# Tuning a minibinder against an ASCH domain protein

The target is an ASCH domain-containing protein from Candidatus Yanofskybacteria. Its binding site combines an exposed strand, a hydrophobic patch on the sheet and a neighboring helix, with several basic side chains around them.

Target sequence: MANKTLILRFCSRDRKNFLEVKRGEKWVETRAAIERYAQIKKGDKLIFVCGRERLSKVVKRVAIHKSIQALFKKYKIKDVMPWVKTLTEVRNAYHSYSGYDAKIKKLGLIAWELK

Starting binder, 74 residues: MSSSSDDDDASLDALIDALLRVDWRTLRRRYRRYLRRRGVSDAAIAALIDDDDADSFVLTAEEIRELVRIIRRQ

In silico complex, binder last:
Amino acid sequence: MANKTLILRFCSRDRKNFLEVKRGEKWVETRAAIERYAQIKKGDKLIFVCGRERLSKVVKRVAIHKSIQALFKKYKIKDVMPWVKTLTEVRNAYHSYSGYDAKIKKLGLIAWELK
Amino acid sequence: MSSSSDDDDASLDALIDALLRVDWRTLRRRYRRYLRRRGVSDAAIAALIDDDDADSFVLTAEEIRELVRIIRRQ
């Protein structure tokens, strides 16, 4: 079984978020647990791309959480979205992705702890 | 510039760098074509690459190597 690499692009507007990953401040990455993301296991690689820069992280732990509330019983908001302070802002961020409310309710949120 | 057999011996990091020089819309289009040629159904392809706003790919080492080969032959 071959290891997988997830490549994620940040647009230039989101460069500060890229730097938060680089500095280790954002050490948990999350997505709705669609099939593409559910294939990523411990030991797989995430590559974050911003413009001409990239950085690589290894998945230390994977878990699926049934809701945004369940996710934030385990992690602090700053571990996942350091630019955000309130749960309302978190929900707005997830809802900015097309169909994410429904996807999260149906599939949950996958969380990757990064090293 | 000297790269006579990079595909065979190159590290995955170097191959990923080569992929990332291609604009993401072109890369997505070529990956979709690659999957179709391998017999992946349109529904499975949509589940893998088409269904959210995030620019992302999940690739194996073999897929990375093959996509780089395709890109370099253009």

All structures and binding effects here are computed rather than measured.

At the start, binder D55, F57 and L59 pair their backbones with target R9, I7 and T5. Binder I16, L20 and W24 cover the sheet, while the fourth helix meets target R36. Each mutant is made from the incumbent, the best design so far, and compared with it.

## The paired strand and its surroundings

First comes W24Y with F57Y. Predicted verdict: an impaired binder. W24 rests against target I7 and R9, whereas Y24 only grazes R9. Y57 keeps the backbone bond to target I7, so lost tryptophan packing is the likelier cause, although neither replacement is tested alone.

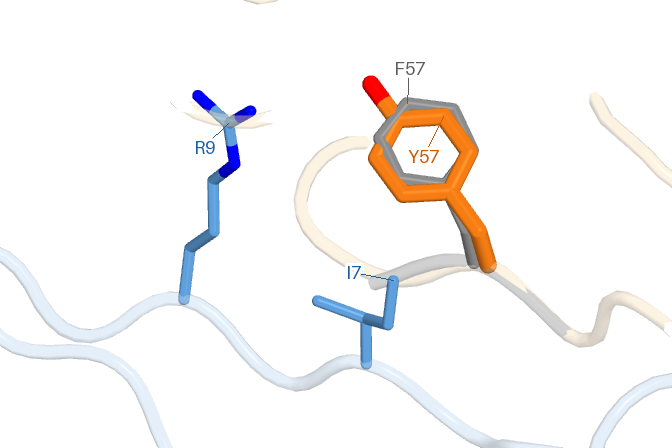
F57Y beside target I7 and R9, with the old side chain gray, the new one orange and target residues blue. Throughout, dashed lines are the polar contacts of just the one model drawn; only those that persist from model to model count as bonds in the text.

Checked in silico, A47D with S56A looks like a downgrade. Alanine lacks the serine hydroxyl, and the hydrogen bonds to target R36 and Y37 disappear. D47 also puts a negative charge near target E35, and binder I49 loses its backbone bond to target R36. Either replacement could be costly.

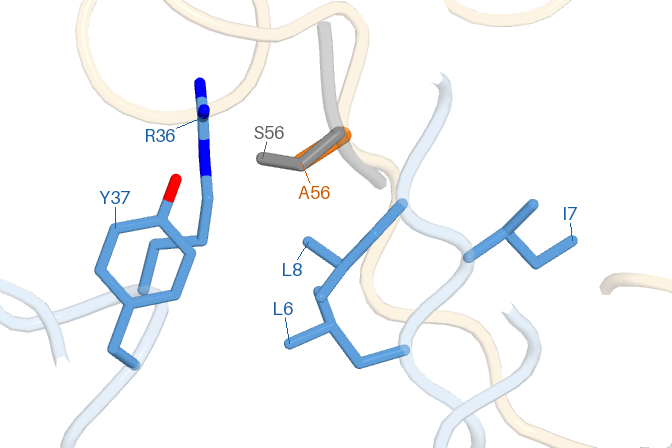
S56A with target L6, I7, L8, R36 and Y37.

Flagging S56G with A61V: predicted to bind more loosely than the incumbent. G56 bonds to target R36 and Y37 through its backbone, and position 61 still only skims target N3. Glycine may make the strand too flexible, and binder I49 again loses its bond to target R36.

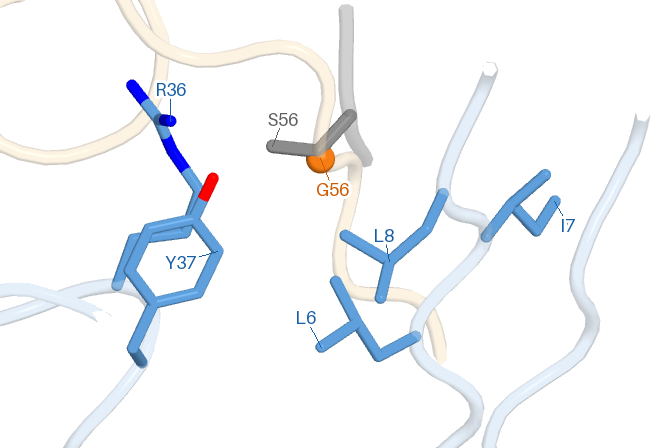
S56G with target L6, I7, L8, R36 and Y37.

For D51G with D53E, computed affinity holds steady. The longer E53 lies against target I34 and Y37 and hydrogen-bonds to target R36 and Y37, while G51 gives up a few glancing contacts. Gains and losses may cancel, and the incumbent stays.

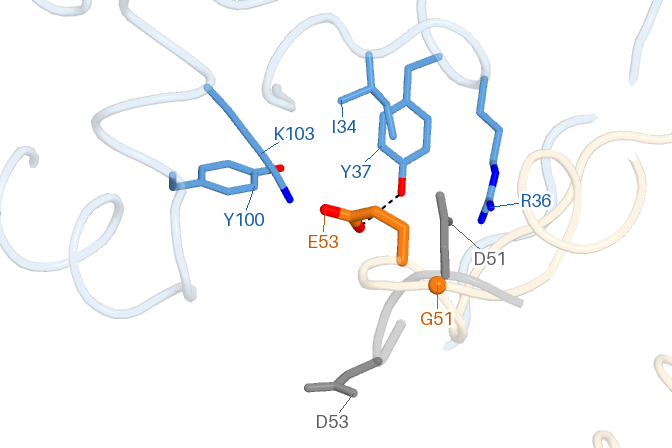
D53E and D51G near target I34, R36, Y37, Y100 and K103, with the old binder overlaid on the new pose.

Next is I16M with D55Y: a predicted regression. Y55 keeps its backbone pairing and packing with target R9 but cannot form aspartate's salt bridge. M16 extends its contacts from target I47 to I7 and R54 as well, so the missing charge pair is a plausible cause.

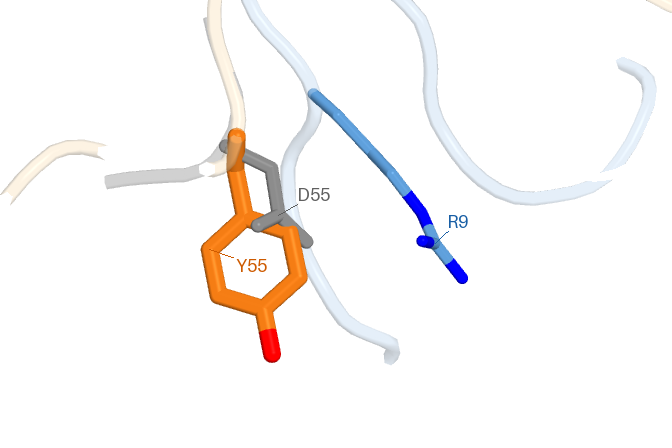
D55Y beside target R9.

On A47K with V58F, the computed verdict is a severely impaired binder. V58 nestles among target K4, L6, R36, Q39 and I40, of which F58 retains only R36. That suggests a pocket too small for a ring. K47 makes no lasting contact, though its charge may also be unwelcome at this basic site.

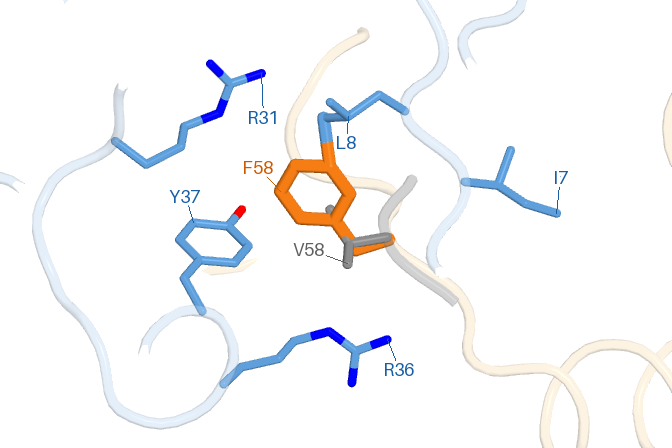
V58F with target I7, L8, R31, R36 and Y37, with the old binder overlaid on the new pose.

## The binder's helices and acidic loop

Modelled together, A47Y and T60A look like a downgrade. Position 47 goes from brushing target E35 and R36 to a backbone bond with R36, while position 60 remains marginal near target N3 and K4. These contacts do not explain the decline.

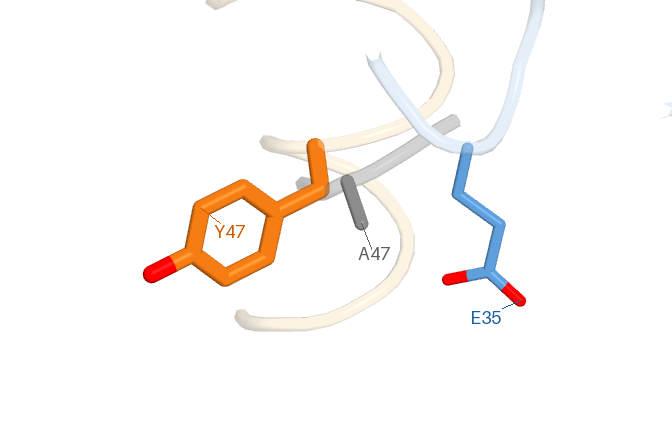
A47Y beside target E35.

Flagging D50T with D52F: expected to bind far more loosely. F52 packs against target R31, Y97 and Y100, where aspartate made only light contacts nearby, and T50 loses touch with target R36. Binder R28 also ends up near the like-charged target R9. Removing two acids beside a basic surface may cost more than the ring supplies.

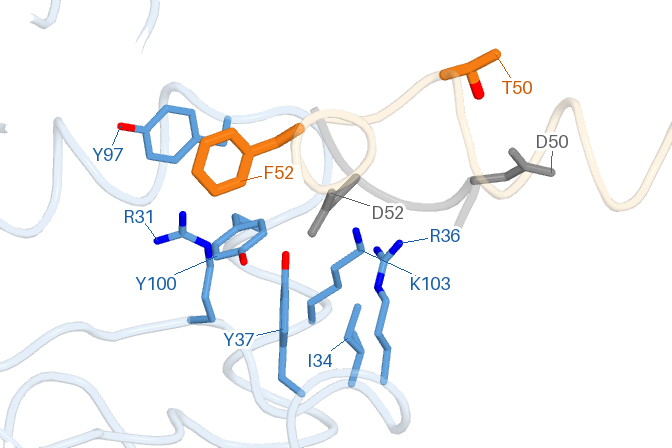
D52F and D50T with target R31, I34, R36, Y37, Y97, Y100 and K103.

For I16F with L59K, predicted affinity declines sharply. In the incumbent, I16 sits on target I47 and L59 pairs with target T5. The mutant cannot be placed reliably, so crowding by the ring or an unfavorable lysine charge is only conjecture.

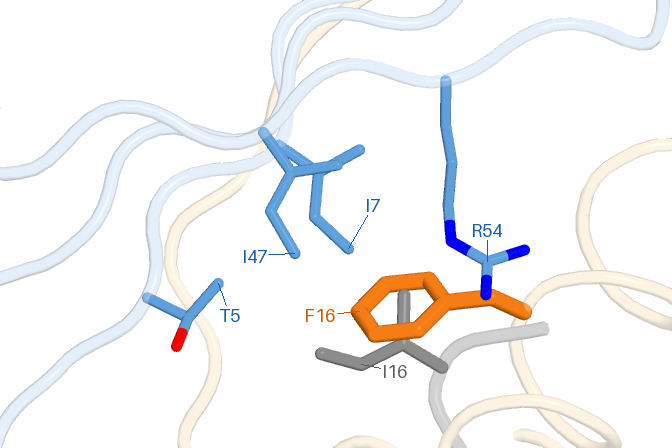
I16F with target T5, I7, I47 and R54.

Next is D17S with A54Q: a predicted improvement. S17, in the second helix, trades a salt bridge with target R54 for a hydrogen bond, and loop position 54 has no stable target contact before or after. The contacts offer no clear reason for the gain. Both replacements carry forward into the new incumbent.

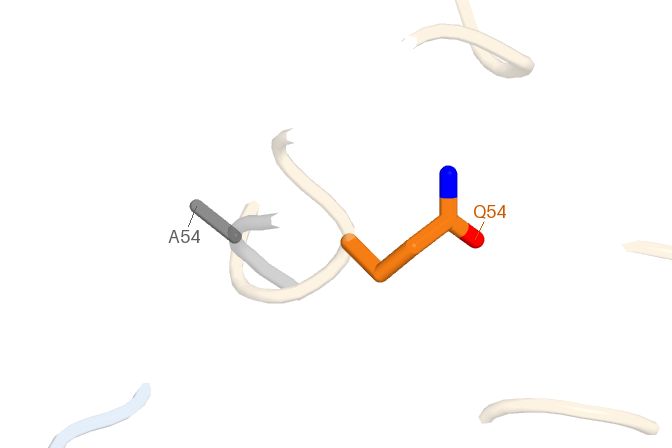
A54Q, with the old binder overlaid on the new pose and no target residue near enough to draw.

On L48Y with T60V, the modelled verdict is an impaired binder. Y48 keeps the backbone bond to target R36, but its packing moves from target E35 to R36. V60 adds packing against target K4. The ring may be too bulky, or threonine may better suit the loop leading into the next helix.

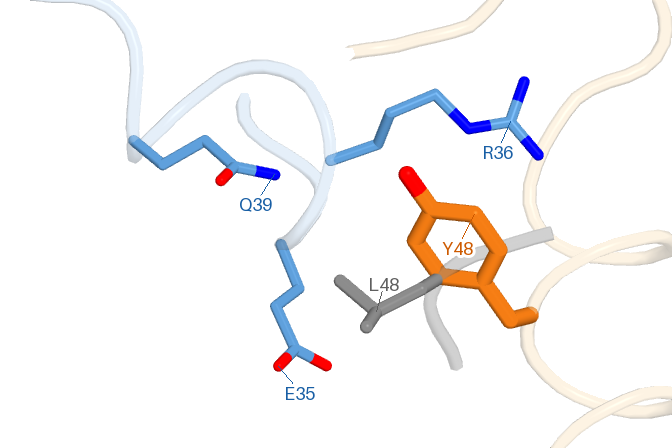
L48Y with target E35, R36 and Q39.

Checked in silico, I16G with F57H looks like a major downgrade. No trustworthy pose emerges. Glycine removes the side chain that lay against target I47 and R54 and tends to destabilize helices. Histidine makes the strand more polar opposite target I7, so either could contribute.

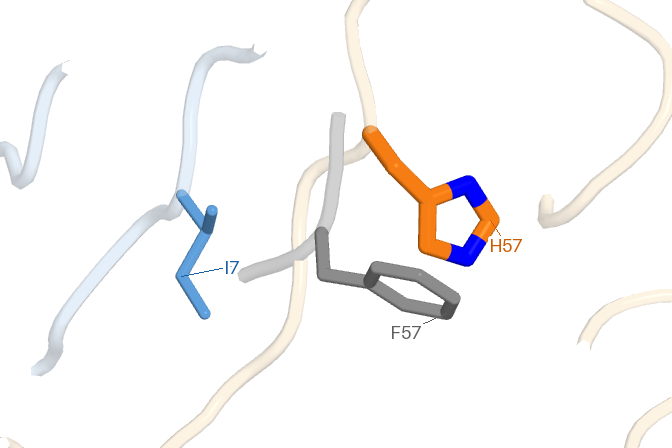
F57H beside target I7.

Flagging Q54E with I64V: predicted to be far looser than the incumbent. E54, like glutamine, stays clear of the target. Position 64, in the fifth helix, goes from grazing target T5 to packing on target I7, but the binder now docks differently, so that contact is no simple gain. The cause remains unclear.

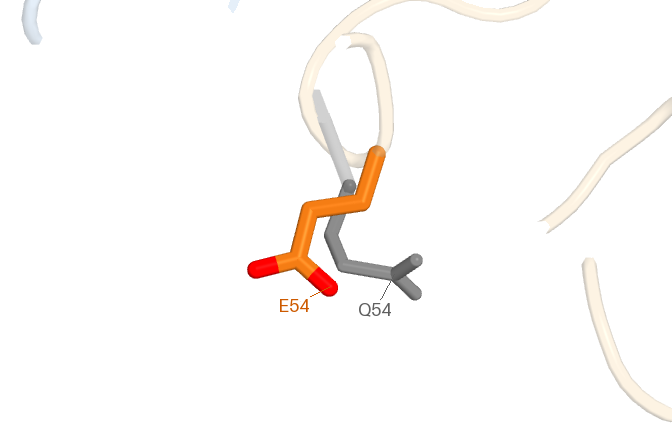
Q54E, with the old binder overlaid on the new pose and no target residue within drawing range.

For I16R with D51E, computed affinity declines. R16 still contacts target I47 and adds a hydrogen bond to target T5, but brings positive charge close to target K45. Binder D13 also loses its backbone bond to target R54. With E51 remaining peripheral, repulsion at position 16 is a reasonable suspect.

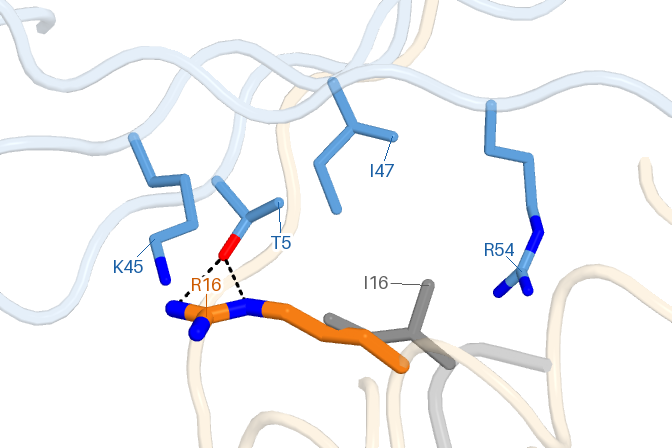
I16R with target T5, K45, I47 and R54.

## Around target R36 and R9

Next is L48W with D53V: a large predicted regression. W48, like the earlier tyrosine, leans on target R36 instead of E35. V53 packs against target R31, Y97 and Y100, whereas this incumbent's aspartate has no settled contact. As with D52F, exchanging a loop acid for hydrophobic contact there may be a poor trade.

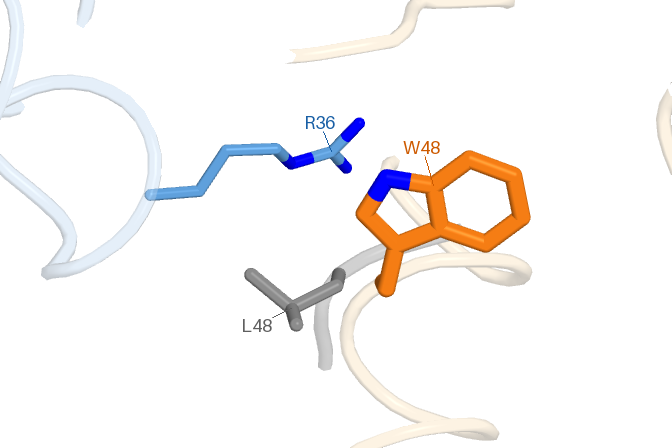
L48W beside target R36, with the old binder overlaid on the new pose.

On L48A with F57L, the predicted verdict is an improved binder. Both positions keep their backbone bonds, to target R36 and I7 respectively. Binder A47 gains a backbone bond to target R36, and binder L20 adds packing against target I7 and R54. The packing on target E35 goes, as do the bonds from binder D13 and S17 to target R54. Smaller side chains may let the binder seat better, though neither replacement can be credited alone. This mutant becomes the incumbent.

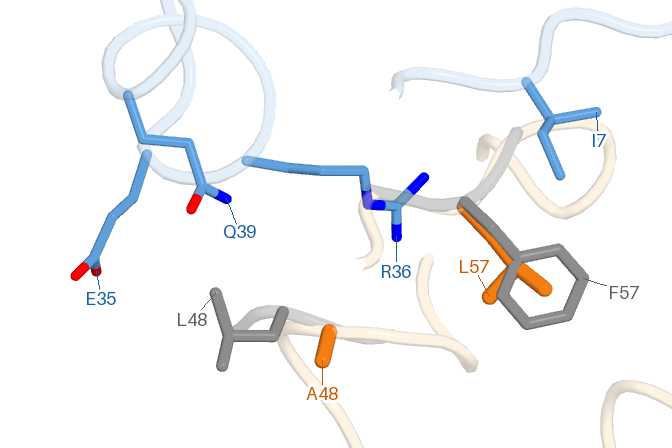
F57L and L48A with target I7, E35, R36 and Q39.

Modelled together, D53E and Q54A look like a wash. D53 now already bonds to target R36 and Y37. E53 keeps those bonds and adds packing on target I34 and a salt bridge to target K103, while position 54 stays out of contact. Again glutamate's extra reach brings no evident benefit, and the incumbent stands.

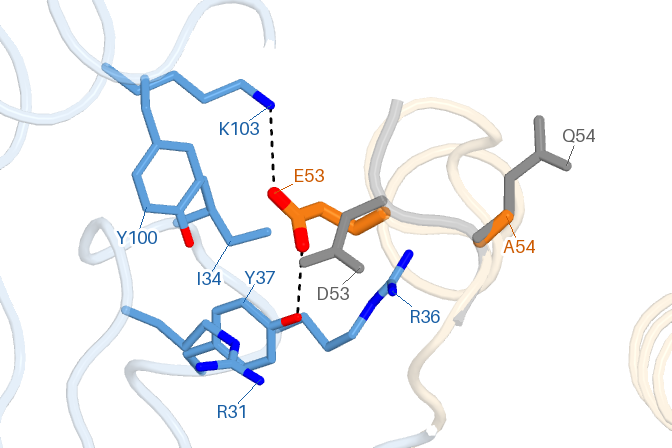
D53E and Q54A with target R31, I34, R36, Y37, Y100 and K103.

Flagging D7E with D55G: expected to bind far more loosely. Position 7, in the first helix, remains away from the interface, and G55 preserves the backbone pairing with target R9. Binder D53 loses its backbone bond to target R36, while binder S17 regains its bond to target R54. Glycine may loosen the loop, and it removes an acid near target R9.

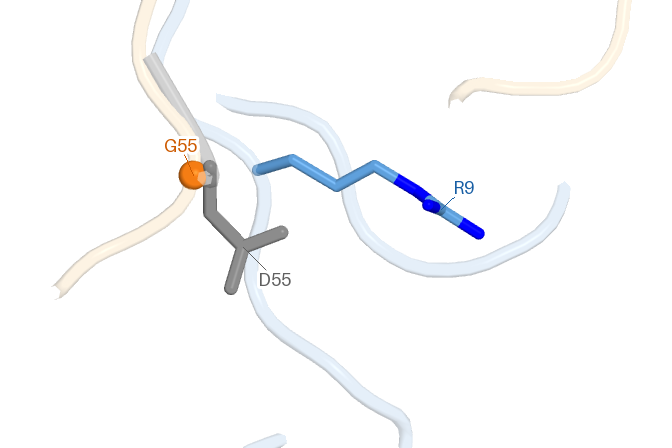
D55G beside target R9.

## The whole interface

The best design carries D17S, L48A, A54Q and F57L. It has a confidently modelled interface and is predicted to bind far better than the start.

Final sequence: MSSSSDDDDASLDALISALLRVDWRTLRRRYRRYLRRRGVSDAAIAAAIDDDDQDSLVLTAEEIRELVRIIRRQ

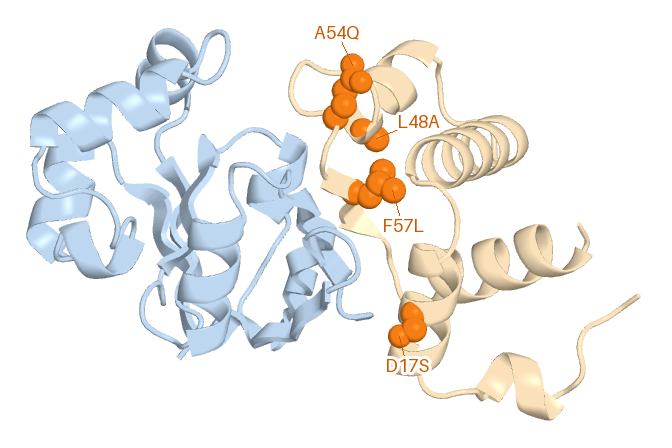
The final complex, with the target pale blue, the binder pale orange and side chains that differ from the start as orange spheres.

Because replacements come in pairs, preferences at single positions are inferences. The predictions favor a binder whose positions 55, 57 and 59 pair with target R9, I7 and T5. Along that stretch they favor aspartate at 55, serine at 56 for target R36 and Y37, leucines at 57 and 59, and a compact valine in the pocket at 58.

Over the target's sheet, they favor hydrophobic binder residues I16, L20 and W24. Around target R36, they favor small residues at binder 47 and 48 that bond through the backbone, followed by an acidic loop with aspartate or glutamate at 53. They argue against aromatic bulk at 48 or 58, glycine at 16, 55 or 56, positive charge near target K45, and hydrophobic replacements for the loop's acids, even when these add contacts.